# A nanobody against a Leptolyngbyaceae EF-hand protein

The starting design is a nanobody whose CDR3 lies across helices of an EF-hand domain-containing protein from unclassified Leptolyngbyaceae, with CDR1 and CDR2 alongside. All structures and outcomes here are computed predictions, untested by experiment.

Target, possibly one domain of the protein: MLEEENLLQIIHRRLSADAQARLSYLRQRNEDGEITEMEHQELLNYVGRVEQQDVERTEALVRLAQVRGVELREFLENGEYL

Starting nanobody: QVQLVESGGGLAKPGGSLRLSCVATGTDGVLISMGWYRQAPGKDRELVAEISDTGRTKYADSVKGRFTISRDDAKNAVYLQMSDLKSEDTAVYYCNIDRFRVPFGEIQLLDYWGQGTRVTVSS

The predicted pose of the binder on its target:
Amino acid sequence: MLEEENLLQIIHRRLSADAQARLSYLRQRNEDGEITEMEHQELLNYVGRVEQQDVERTEALVRLAQVRGVELREFLENGEYL
Amino acid sequence: QVQLVESGGGLAKPGGSLRLSCVATGTDGVLISMGWYRQAPGKDRELVAEISDTGRTKYADSVKGRFTISRDDAKNAVYLQMSDLKSEDTAVYYCNIDRFRVPFGEIQLLDYWGQGTRVTVSS
Repeated sequence: MLEEENLLQIIHRRLSADAQARLSYLRQRNEDGEITEMEHQELLNYVGRVEQQDVERTEALVRLAQVRGVELREFLENGEYL
Repeated sequence: QVQLVESGGGLAKPGGSLRLSCVATGTDGVLISMGWYRQAPGKDRELVAEISDTGRTKYADSVKGRFTISRDDAKNAVYLQMSDLKSEDTAVYYCNIDRFRVPFGEIQLLDYWGQGTRVTVSS
């Protein structure tokens, strides 16, 4: 119920299913060269949200390994954060 | 783009010392373990020393007491202090680092190798 539970919530946080689908669509449009200016702005907003969540998830993974007293490589390979 | 810059190899006499350095540039993500492997002619590459993100070390039995690994995370560097060198230490020494990234929520474990630096110990 402690710091570990909060870290696990951060580690598991994702965009909603609808947001993930929209992001995937926009990325494909960009790769195909058909993305509009409005769609490109929307893509940048989603990418920014994902990048921030990735930063927070990275910090939480490192912190959780420290709290548990385990080596980071073993922690990541064994899926102990699932 | 991660690049490893190795230095410090060369020729030494038995009983001598060398210090190997490896600096990682272009890193994003988190460095996990850093270490040194070596390969002598006609032999398989073997672990020499490794240091984890928490500072725990691992050494090959053949170098314990003679070699010391250390890391400087501010510089993204790993060092191998080699003392009491023996002819059996002659090899190409390779820097290895592990890191992880979390692109779009997916953990990637990636490892990188240097090009190697030659150490020759001759009587």

Numbering runs sequentially along each chain, without an antibody scheme. In CDR3, F100 rests on target T58, V62, L72 and L76, the backbone at 104 and 105 hydrogen-bonds to target D54, and D98 pairs with target R73. CDR2 gathers around target E71. Every replacement is in the nanobody, and each variant is built on and compared with the current lead, initially this design.

## CDR3 and its neighbours

G105P makes the modelled interaction much weaker. The glycine backbone bonds to target D54, whereas the variant has no reliable pose. Proline lacks an amide hydrogen and restricts the backbone, either of which could disrupt that bond.

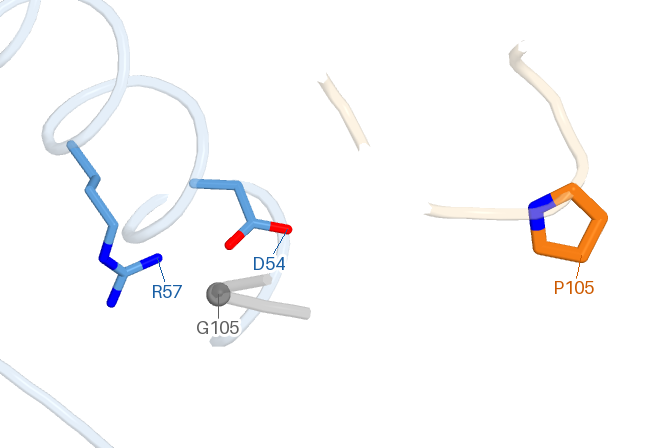
G105P overlaid on the earlier pose near target D54 and R57, with the old residue gray, the new orange and the target's blue. The close-ups each come from a single predicted structure, whose polar contacts are dashed; the text follows the consensus of the predictions, so the two can differ.

R56H/F100Y is far less likely to bind, by the model, and its placement is uncertain. Histidine is a poor substitute in R56's salt bridge to target E71, while tyrosine brings a hydroxyl to F100's largely nonpolar site. Either could be responsible.

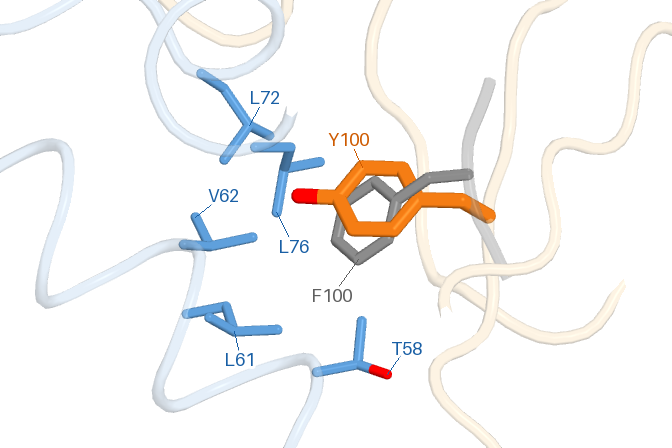
F100Y with target T58, L61, V62, L72 and L76.

With S52E/F100I, the predicted interaction weakens sharply, leaving no dependable pose. Glutamate puts a negative charge where S52 hydrogen-bonds to target E71, and isoleucine may cover less of the hydrophobic patch than the ring does.

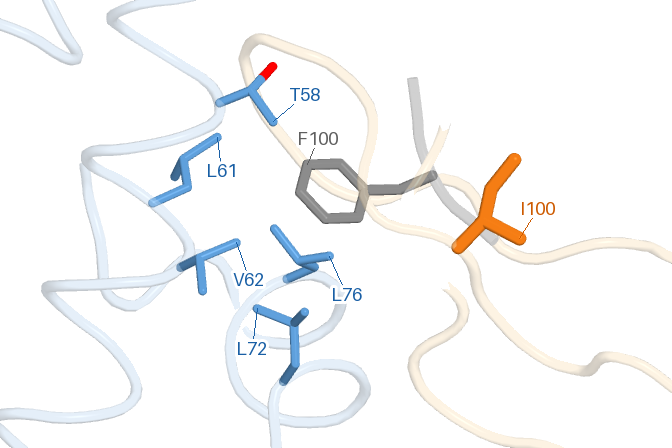
F100I overlaid on the earlier pose, with target T58, V62, L72 and L76.

V30I/F104L also greatly weakens the modelled interaction. In the lead, V30 of CDR1 touches target V62, and F104 lies against target L23, R27 and V50. Both replacements stay hydrophobic, and without a trustworthy pose the loss is unexplained.

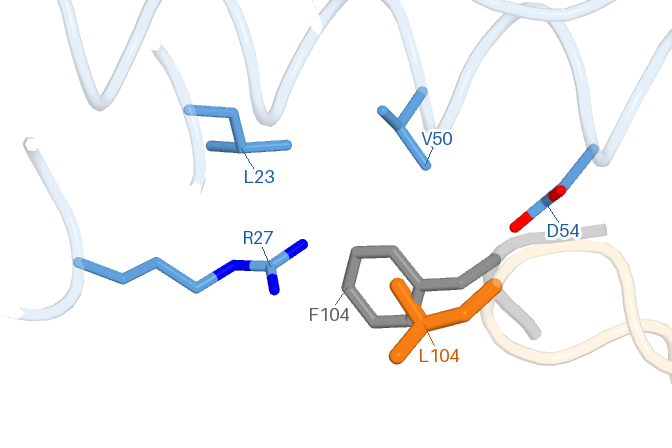
F104L beside target L23, R27, V50 and D54.

G105R leaves the design much less likely to bind, by the model, with no settled pose. A long, charged side chain may disturb the loop's backbone bond to target D54.

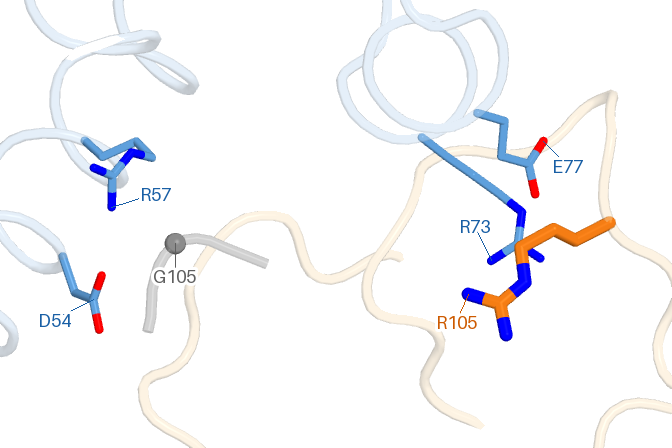
G105R overlaid on the earlier pose, with target D54, R57, R73 and E77.

## CDR2 and the hydrophobic contacts

For D53M, the modelled interaction is weaker and the pose uncertain. D53 sits close to the like charge of target E71, but also touches target L72 and hydrogen-bonds to its backbone. Methionine removes the repulsion, yet may be too long or nonpolar here.

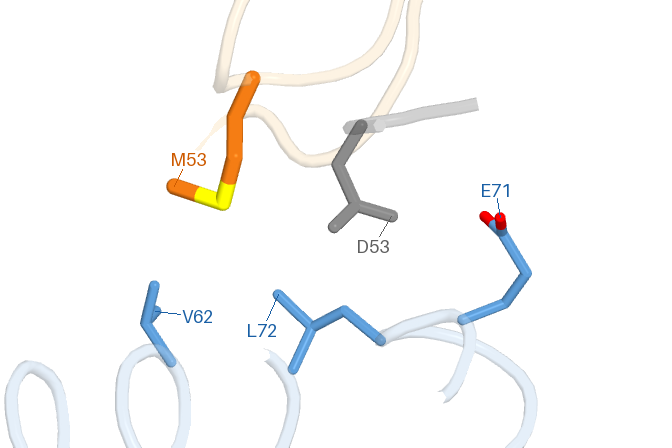
D53M near target V62, E71 and L72.

V102N/G105D produces a much weaker predicted interaction, without a clear pose. Asparagine makes V102's contact with target R57 and T58 more polar, and aspartate adds an acid where the loop meets target D54. Their effects cannot be separated.

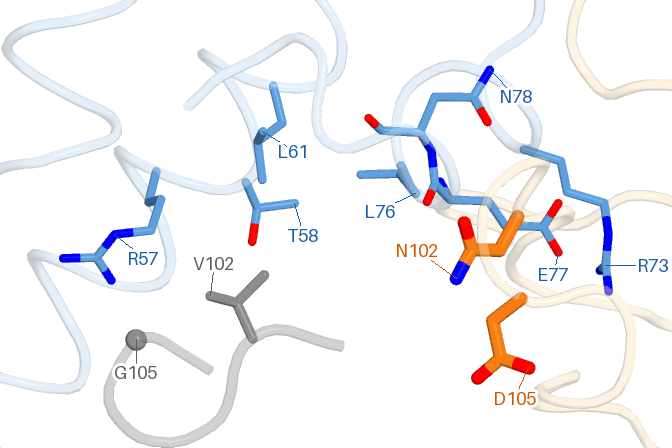
V102N/G105D overlaid on the earlier pose, with target R57, T58, L61 and R73.

D53N/T54S leaves the modelled interaction about the same. N53 still touches target L72, shedding both the charge conflict and the backbone bond. S54 keeps the hydrogen bond to target E71 but loses threonine's packing. V30 gains contact with target T58, and I32 with target L76. Gains and losses may cancel, and the lead stays.

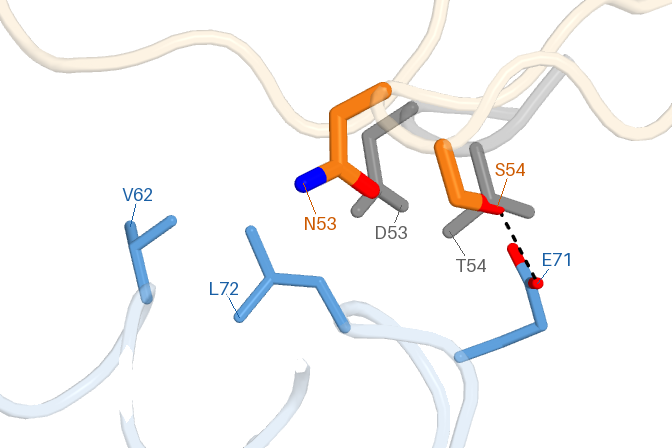
D53N/T54S beside target V62, E71 and L72.

By the model, V30T/I107S is less likely to bind. The nanobody adopts another pose, with T30 against target V50 instead of V62. I107 packs against target L61, L76 and Y81, but serine finds no lasting partner, so lost hydrophobic contact plausibly contributes.

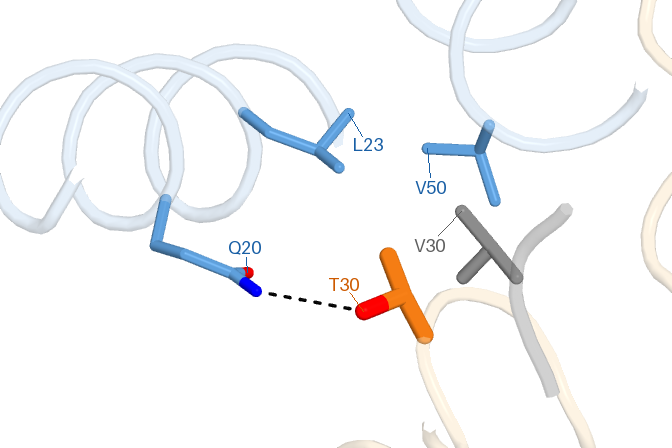
V30T with the old binder overlaid on the new pose, near target Q20, L23 and V50.

## The flanks of the interface

P103L/F104Y strengthens the modelled interaction and becomes the current lead. Residue 103 only grazes target D54, before and after. Y104 keeps the contacts with target R27, V50 and D54 but leaves L23. V102 gains packing on target D54 and a backbone bond to target T58, while I107 and L109 lose their packing on target L76. The loop may be settling differently, through either replacement.

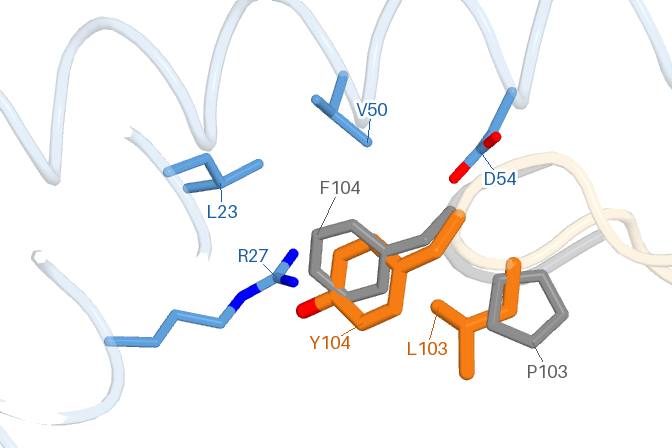
P103L/F104Y with target L23, R27, V50 and D54.

L109R is more likely to bind, by the model, and is carried forward. Leucine only brushes target L76 and E77, whereas arginine forms a salt bridge with E77. It also approaches the positive target R73, but that residue gains a hydrogen bond from nanobody S33 and a salt bridge from nanobody E50. This network probably outweighs the repulsion.

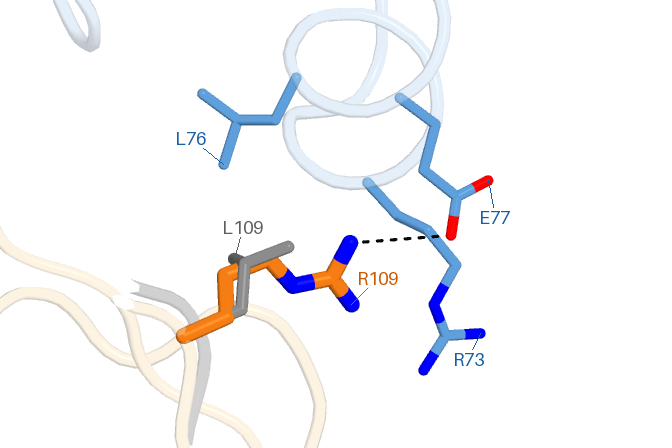
L109R beside target R73, L76 and E77.

S33Q/R109G weakens the predicted interaction. Q33 lies against target R73 without serine's hydrogen bond, glycine forfeits the bridge to target E77, and nanobody E50 loses its bridge to R73. This supports the network's value without isolating either replacement.

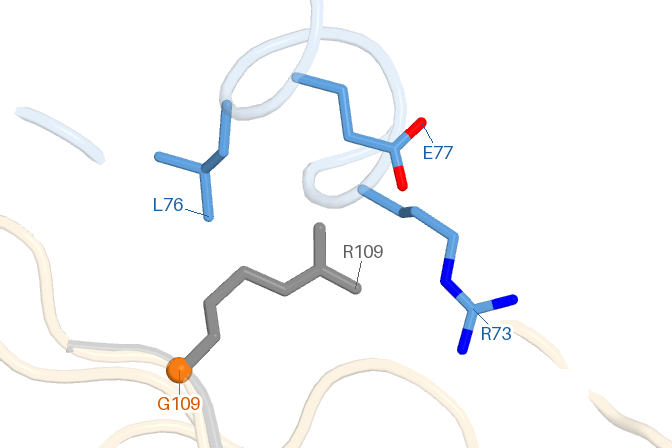
R109G near target R73, L76 and E77.

D53N/L110F gives a stronger modelled interaction and takes over as the current lead. N53 again keeps contact with target L72 while dropping the backbone bond and the repulsion with target E71. V30 gains target T58, and T54 stops packing on E71. Neither residue at 110 steadily touches the target. Charge relief may help, but D53N/T54S brought no gain, so an indirect effect of F110 remains possible.

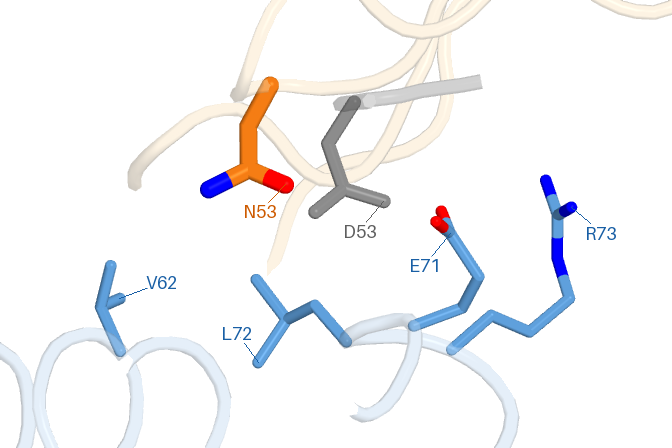
D53N with target V62, E71, L72 and R73.

## CDR3 around target D54

With L103I/Y104D the modelled interaction gets stronger, and both replacements are kept. Residue 103 still barely reaches target D54. D104 trades ring packing on target R27 and V50 for a salt bridge with R27, retaining the backbone bond to D54. The bridge plausibly compensates for bringing two aspartates together.

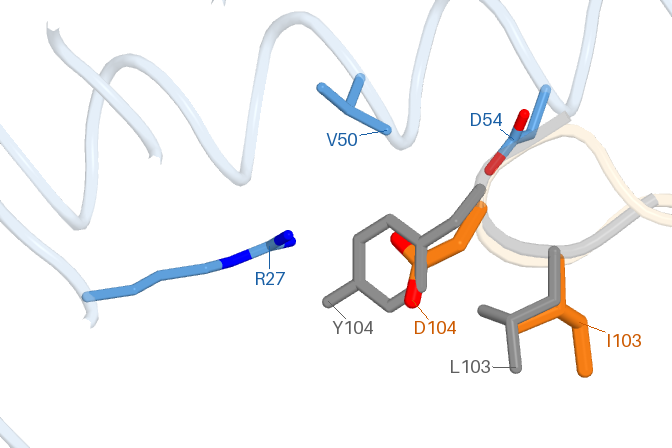
L103I/Y104D beside target R27, V50 and D54.

I103L/D104F is less likely to bind, by the model. Contact at 103 remains marginal. F104 keeps the backbone bond to target D54, but loses the bridge to target R27 without regaining its original packing. This points toward the salt bridge, although 103 changes too.

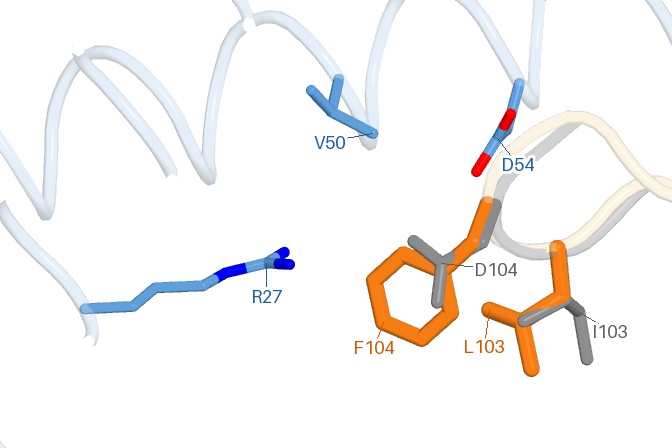
I103L/D104F beside target R27, V50 and D54.

R56K/G105F makes no appreciable difference to the modelled interaction, so the current lead stands. K56 touches target E71 without arginine's salt bridge, while T54 gains a hydrogen bond to it. F105 preserves the backbone bond to target D54 and adds packing on target R14, L15, V50 and R57. These changes may offset each other, but position 105 evidently has room for a ring in this background.

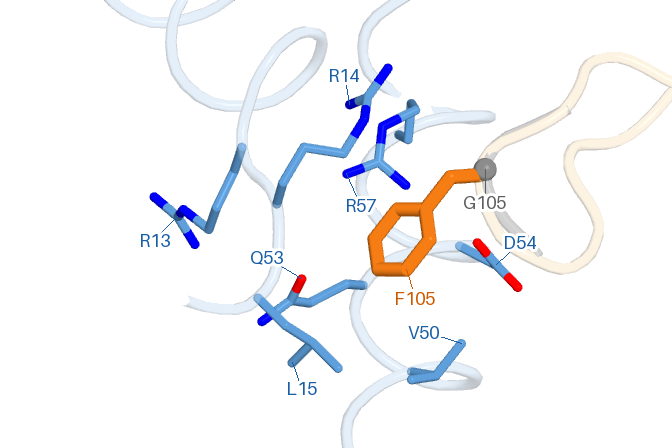
G105F among target R14, L15, V50, D54 and R57.

## What the target wants

The best design overall carries D53N/P103I/F104D/L109R/L110F. It has a confidently predicted interface and is far more likely to bind than the start, by the model.

Its sequence: QVQLVESGGGLAKPGGSLRLSCVATGTDGVLISMGWYRQAPGKDRELVAEISNTGRTKYADSVKGRFTISRDDAKNAVYLQMSDLKSEDTAVYYCNIDRFRVIDGEIQRFDYWGQGTRVTVSS

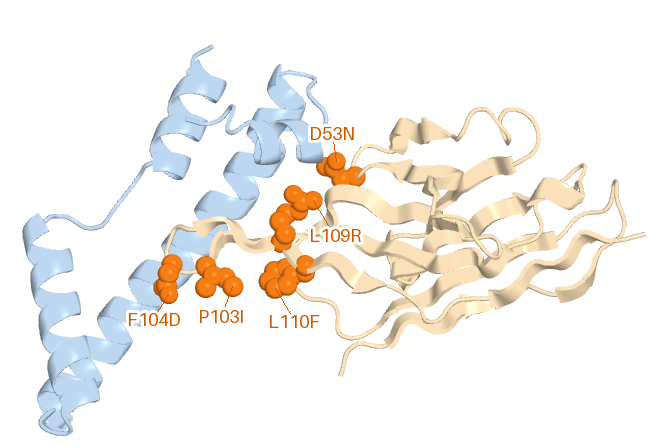
The final complex, with the target pale blue, the nanobody pale orange and side chains that differ from the start as orange spheres.

The predictions favor a hydrophobic centre. Nanobody F100 covers target T58, L61, V62, L72 and L76, supported by nonpolar V30, I32, V102 and I107. Variants that alter F100 or make these supports polar fare worse, though each carries a second replacement.

Around that centre, the predictions favor complementary charges and hydrogen bonds: an acid at 104 for target R27, arginine at 109 for target E77, and S33, E50 and D98 for target R73. Target E71 is met by S52 and R56, with neutral, polar N53 nearby. The backbone at 104 and 105 should remain able to bond to target D54, with glycine or possibly phenylalanine at 105.

The predictions disfavor proline or arginine at 105 and methionine at 53, each tested alone. Aspartate at 105 and glutamate at 52, both near target acids, are also suspect, on the evidence of paired replacements only.